# Side chains at the interface of a minibinder and a plasmid stabilization protein

The target is a plasmid stabilization protein from Alphaproteobacteria. Its site combines a helical surface, bearing tyrosines, arginines and aliphatic side chains, with neighbouring strands and loops.

Target sequence: MTGYRLSPEAEKDVHFIRLYLTKNGGARVARYVLRELRQAIRLLAERPEIGHSRADLTDAPVKFWSVFSYLIIYDPVSTPLSVVRVLHGRRDVEHDLAEALPNSKSGN

Starting minibinder, 89 residues: NDPPLEKLLFALFANLEKIGGESDEVDEFMGRVAKQAQKLTDRQIDVIADYAKDPEKGKALAEELAKKNPDAKKLFEMVRALVEAAEAQ

Structure prediction before any mutation:
């Protein structure tokens, strides 16, 4: 079993997800969702090829994996697995990706 | 504002707080719910989430959906079992 690391931006993403879920659903749902996110990231670290490419959304060399309404964005050839972002799957995903990904100014 | 799947999860955990339950059994149940919900559209999930939030107001529409869609029926039955157990508290 291989490790993973969250980028500083992904750590902030996860922090805000915890606060959002705690505020809106309570501590129990926050714990559950974060556990599921962590388990998914561990799976991706073990089998990085299973995610999806979205060249329609970004030119960055990343793959995507969904957990509930969250989108894990990761570098599939990194060791340990680099989790670049964990975005909330809301409308305007393209805008969020343009600001989120490190390959351009719109990916900030 | 919440995506329908999050809305459903919030409602189900609110019902679970009324019952109390073992964390591992709750997590497995919630996993089965999430997997089944992925077979439905956002609109269909939203109908069942509304039922879970307010069973009195949401039951009729959720039952009608369940009659028309077997995957929705499976999710509705899982959610109804929890809602009814919570109402018995």

All structures and binding effects described here are computed by a structure prediction model, not measured in a laboratory. Each mutant is compared with the parent, the best design up to that point. Target residues are labelled as such; all others belong to the binder.

## The loop after helix 1, and helix 1 itself

What does Gly21Trp do in the loop after helix 1?

Prediction: The modelled interaction gets weaker, and the parent stays. The Gly21 backbone hydrogen-bonds to target Arg28. A bulky indole may suit this loop poorly, but the mutant cannot be placed reliably, so its contacts are unknown.

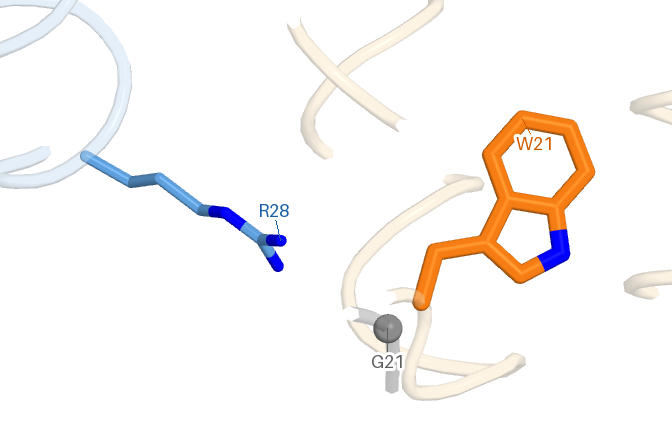
Gly21Trp beside target Arg28, with the old side chain gray, the new one orange and the target's residues blue. Here and below, any dashes link polar atoms that lie close in one sampled model; some don't hold up in repeat predictions, and the text doesn't count them.

How does Leu5Trp/Gly21Asp compare with the parent?

Prediction: Predicted affinity rises, and this mutant becomes the parent. Trp5 lies against target Phe68, as leucine does, and Asp21 keeps the backbone hydrogen bond to target Arg28. A broader aromatic surface or a negative charge near arginine could help, but the two effects cannot be separated.

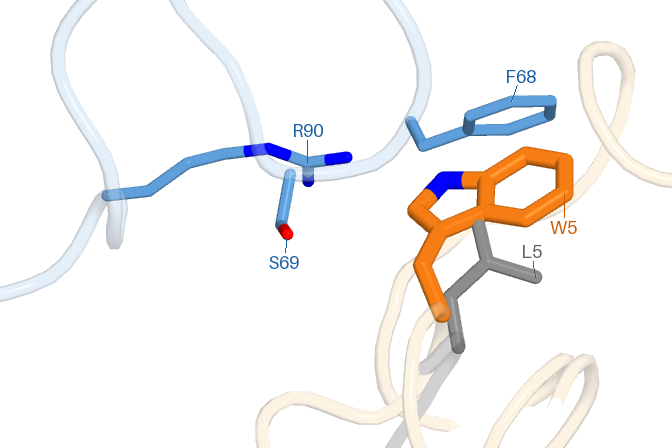
Leu5Trp with target Phe68, Ser69 and Arg90.

## The face of helix 2

What follows from Met30Val/Asp46Glu, in helices 2 and 3?

Prediction: Predicted affinity falls. Val30 still touches target Tyr32 but lacks the backbone hydrogen bond that Met30 makes to it, and Leu9 shifts from target Phe68 to target Val29. Position 46 has no lasting target contact with either side chain, though that does not rule out a contribution.

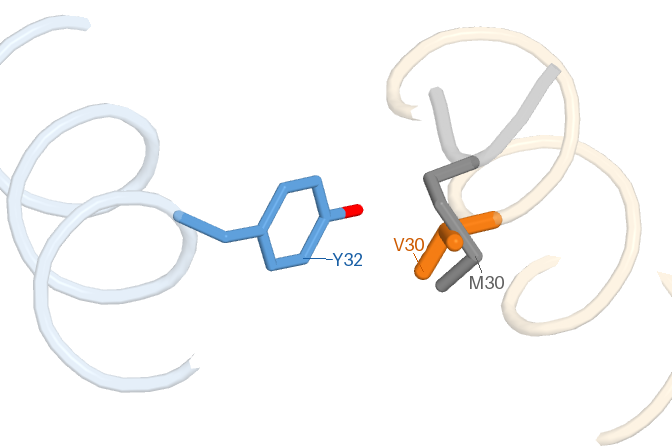
Met30Val beside target Tyr32.

How does helix 2 respond to Met30Tyr/Ala34Val?

Prediction: The modelled interaction gets much weaker. In the parent, Met30 meets target Tyr32 and Ala34 meets target Phe68. Bulkier residues may crowd these rings, although the mutant's placement is too uncertain to show this.

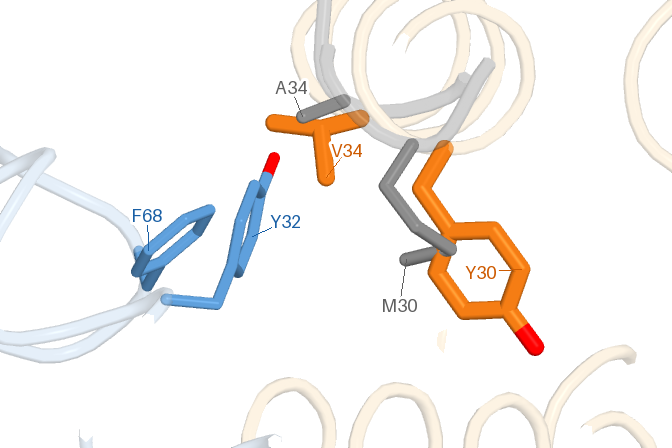
Met30Tyr/Ala34Val with target Tyr32 and Phe68.

## The start of helix 1

What is the effect of Glu6Ser?

Prediction: Predicted affinity falls sharply. Glu6 hydrogen-bonds to target Tyr70 and His88, whereas the serine mutant finds no dependable binding arrangement. A short, neutral hydroxyl probably cannot replace the carboxylate.

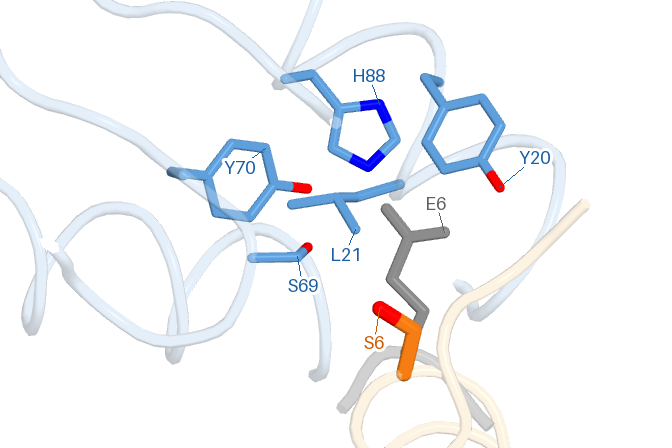
Glu6Ser among target Tyr20, Leu21, Ser69, Tyr70 and His88.

And what of Glu6Asp?

Prediction: The modelled interaction gets much stronger, making this the new parent. Asp6 gives up the bond to target Tyr70 and hydrogen-bonds to target Tyr20, Ser69 and His88. Target Tyr20 also gains packing from Asp6 and Phe10 and a hydrogen bond from Asp2. Keeping the carboxylate on a shorter arm seems to let this end of the helix settle more snugly.

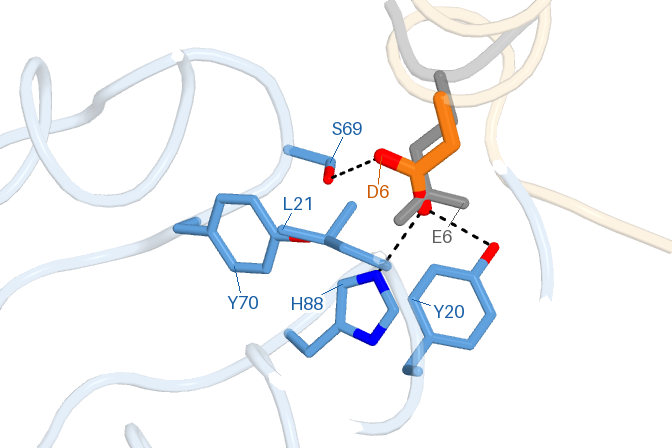
Glu6Asp among target Tyr20, Leu21, Ser69, Tyr70 and His88.

What happens next door with Trp5Lys?

Prediction: Predicted affinity falls. Trp5 now rests on target Phe68 and Ser69, while lysine keeps only the phenylalanine contact. A narrow, charged chain probably covers this patch less well than a flat indole.

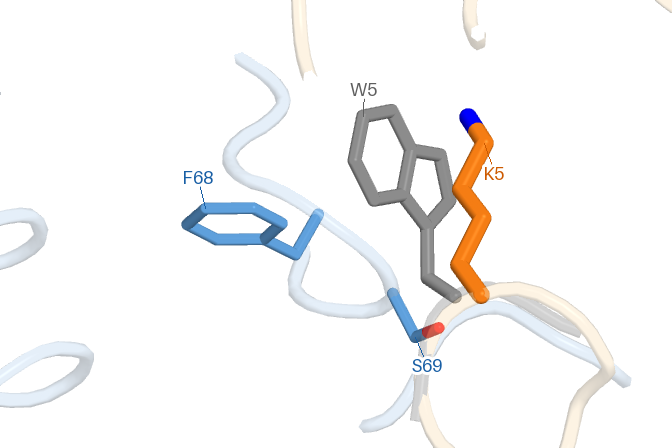
Trp5Lys with target Phe68 and Ser69.

## Helix 2 and the preceding loop

How does Val26Ile affect binding?

Prediction: Predicted affinity is essentially unchanged, so the parent stays. Either side chain only grazes target Arg28, leaving the extra carbon little to do. Ala34 loses its contact with target Phe68 at no evident cost.

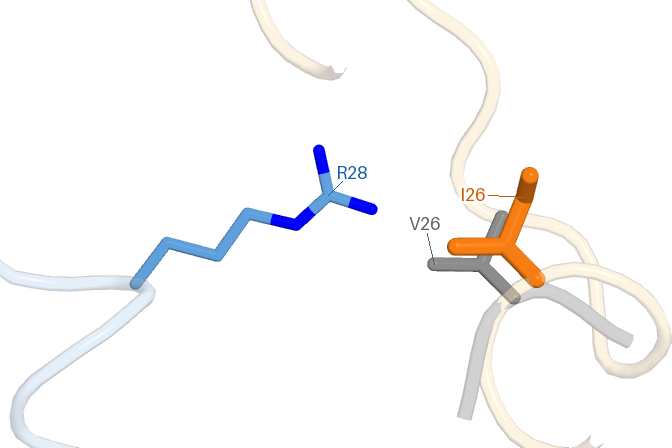
Val26Ile beside target Arg28.

Where does Glu22Leu/Ala34Ser leave the design?

Prediction: The modelled interaction holds about level, and neither mutation is kept. Leu22 loses the packing of Glu22 against target Arg28. Ser34 merely brushes target Tyr32 and Phe68, where alanine rests on the latter. Both parental contacts therefore appear peripheral.

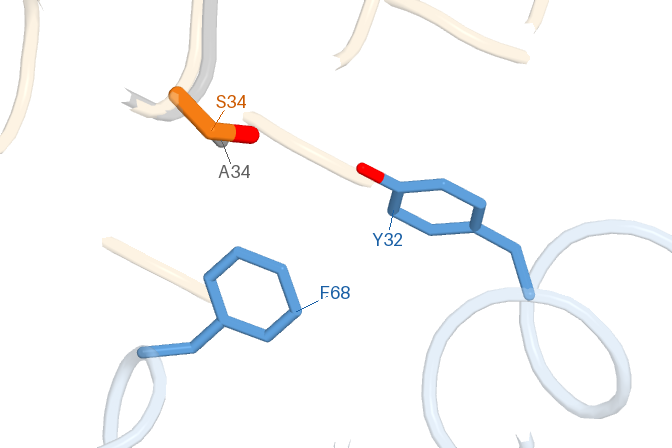
Ala34Ser with target Tyr32 and Phe68.

## Helices 1 and 2 across the site

What comes of Phe13Met/Asp27Leu?

Prediction: There is a large fall in predicted affinity. Phe13, in helix 1, spans target Arg28, Val29 and Tyr32, and methionine misses the tyrosine. Leu27, in helix 2, touches that ring but forfeits the salt bridge from Asp27 to target Arg35. Either loss could matter.

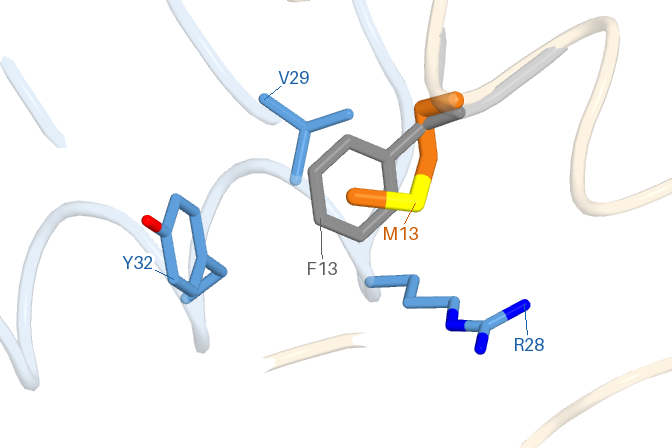
Phe13Met with target Arg28, Val29 and Tyr32.

How does Asp2Leu/Phe13Lys fare?

Prediction: The modelled interaction becomes far weaker. Near the N-terminus, Leu2 lacks the hydrogen bond from Asp2 to target Tyr20. Lys13 loses target Tyr32 and puts a positive charge beside target Arg28, which is probably unfavorable. New polar contacts from Glu22 and Asp27 to that arginine evidently do not compensate.

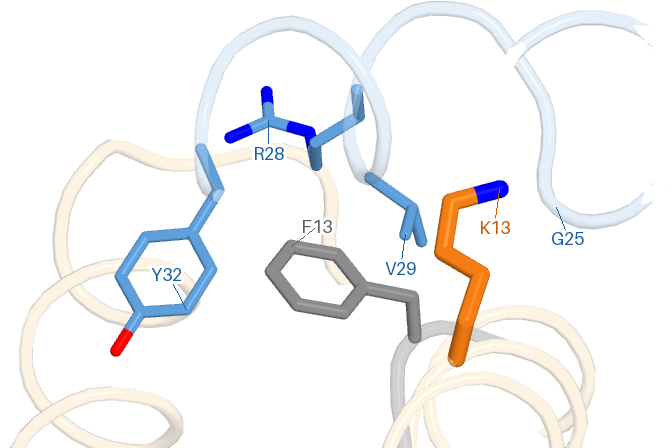
Phe13Lys with target Gly25, Arg28, Val29 and Tyr32.

What if amides replace rings, in Trp5Gln/Phe13Asn?

Prediction: Predicted affinity falls steeply. Gln5 retains target Phe68 but not target Ser69. Asn13 hydrogen-bonds to target Arg28 and the backbone of target Gly25, and still touches target Val29, but loses target Tyr32. The new bonds seem a poor exchange for aromatic packing, though neither mutation can be blamed alone.

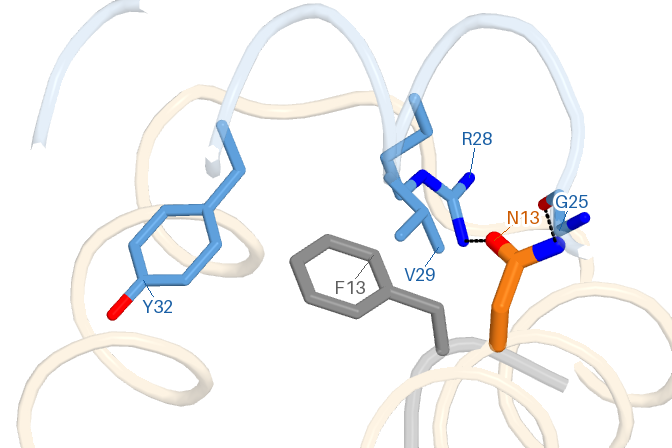
Phe13Asn with target Gly25, Arg28, Val29 and Tyr32.

What does Leu16Pro/Met30Ile do?

Prediction: A much weaker modelled interaction results. Ile30 keeps methionine's contact with target Tyr32, and Pro16 loses only a glancing touch on target Arg28, so the contacts explain little. Proline, which lacks a backbone amide hydrogen, may disrupt helix 1.

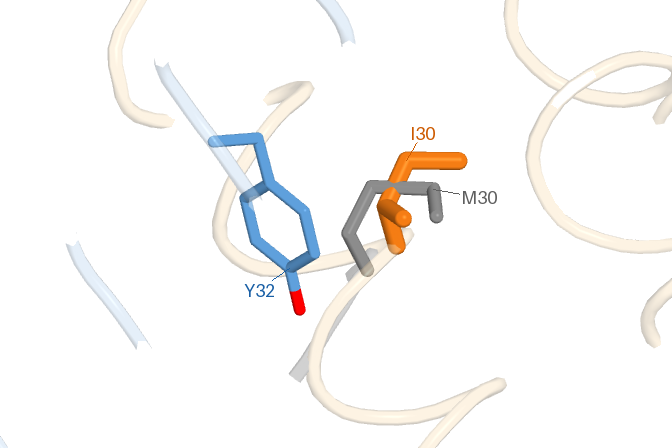
Met30Ile beside target Tyr32.

Which way does Trp5Phe/Ala60Glu move the design?

Prediction: Predicted affinity falls. Phe5 reaches target Phe68 but no longer target Ser69, while position 60, in helix 4, makes no persistent target contact in either form. The smaller ring is the likelier cause, although it is not tested alone.

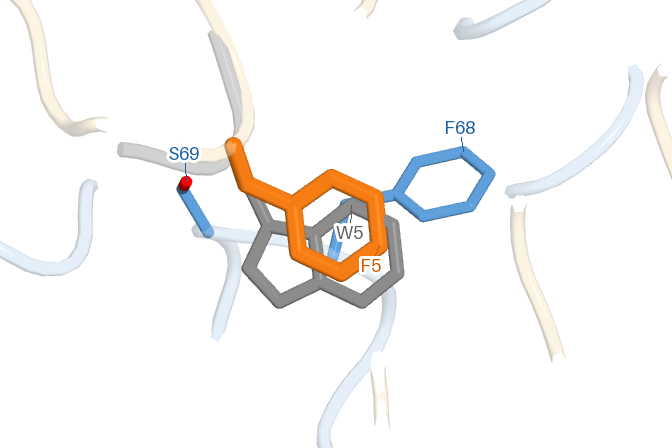
Trp5Phe with target Phe68 and Ser69.

What is the result of Val26Gly/Met30Val, both in helix 2?

Prediction: The modelled interaction gets stronger, and the pair is carried forward. Gly26 still only skims target Arg28, and Val30 stays against target Tyr32. Elsewhere, target Arg28 gains a backbone hydrogen bond from Ser23 and a salt bridge from Asp27, while Ala34 leaves target Phe68. Smaller side chains may let the helix and loop settle around the arginine. Since Met30Val also appears in an earlier mutant with lower predicted affinity, valine cannot be credited alone.

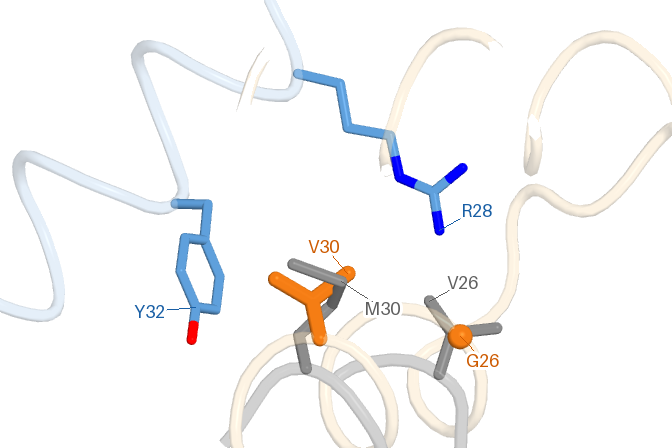
Val26Gly/Met30Val with target Arg28 and Tyr32.

## The loops and the charges of helix 2

What does a ring in the loop, Glu22Tyr, do?

Prediction: Predicted affinity stays about the same, and the parent is retained. Tyrosine, like glutamate in this parent, scarcely reaches target Arg28, so its ring apparently finds nothing useful to cover.

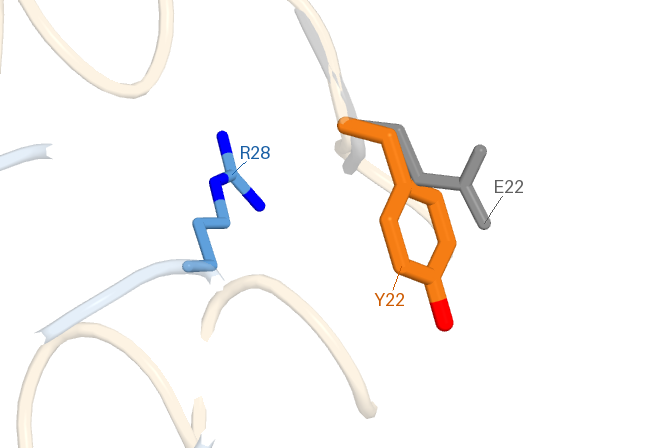
Glu22Tyr beside target Arg28.

How does Pro3Asp/Asp27Glu compare?

Prediction: The modelled interaction is about as strong as before, so the parent stands. Asp3 loses proline's packing on target Ser69 and His88, and Asn1 replaces Asp2 in bonding to target Tyr20. Glu27 preserves the salt bridges to target Arg28 and Arg35 and the contact with target Tyr32, while Ala34 regains target Phe68. Gains and losses may cancel.

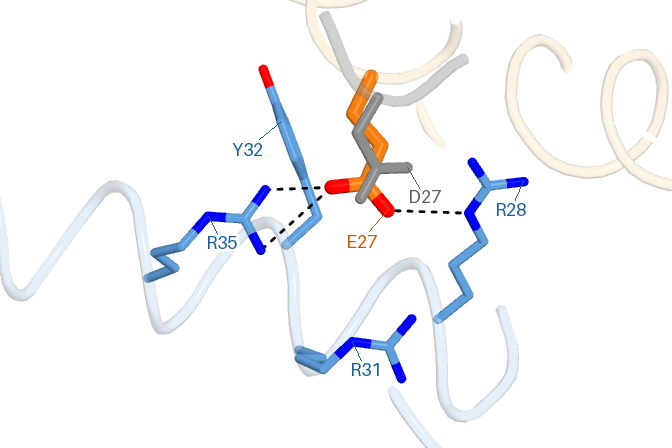
Asp27Glu with target Arg28, Arg31, Tyr32 and Arg35.

## The middle of helix 1

What is the effect of Phe10Ser?

Prediction: Predicted affinity falls. Phe10 nestles among target Tyr20, Leu21, Asn24, Gly25 and Val29, while serine holds no stable contact. Asp6 also loses target Tyr20, and Asp27 its salt bridge to target Arg35, suggesting that the ring helps position the wider interface.

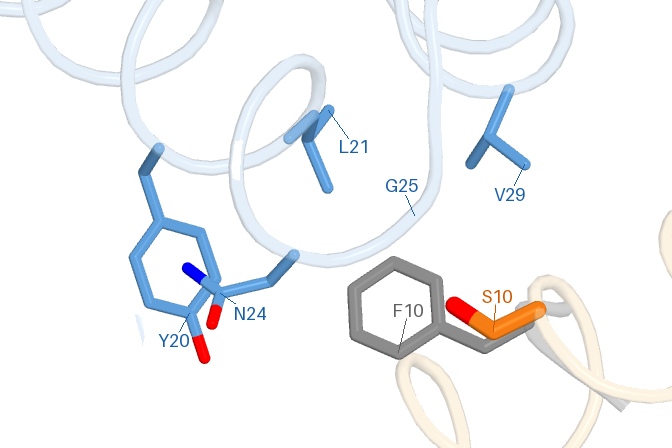
Phe10Ser with target Tyr20, Leu21, Asn24, Gly25 and Val29.

## The whole interface

The best design overall carries Leu5Trp/Glu6Asp/Gly21Asp/Val26Gly/Met30Val. Its predicted affinity is far above that of the start, and its interface is modelled with confidence.

Final sequence: NDPPWDKLLFALFANLEKIGDESDEGDEFVGRVAKQAQKLTDRQIDVIADYAKDPEKGKALAEELAKKNPDAKKLFEMVRALVEAAEAQ

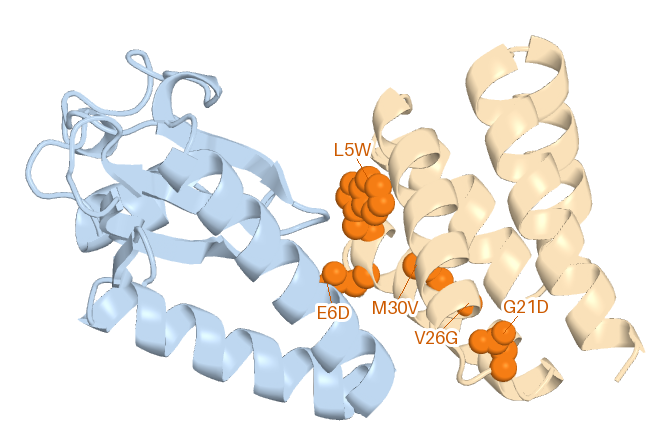
The final complex, with the target pale blue, the binder pale orange and side chains that differ from the start as orange spheres.

The predictions favor a binder whose first helix combines aromatic packing with a short carboxylate. Asp6, bonding to target Tyr20, Ser69 and His88, is strongly preferred to glutamate, and glutamate to serine. Trp5 covers target Phe68 and Ser69, and Phe10 fills the surface around target Gly25. Phe13 appears important for reaching target Tyr32, although every replacement comes with another mutation.

Along the loop and helix 2, the favored design offers Asp21 to target Arg28, and an acid at position 27, where aspartate or glutamate seems to serve, to target Arg28 and Arg35. Val30, paired with Gly26, supplies compact hydrophobic packing on target Tyr32. Position 22 is tolerant. The predictions argue against small or polar replacements for the aromatic residues and against tryptophan at position 21, and, less certainly, against proline within helix 1 or added bulk at positions 30 and 34 together.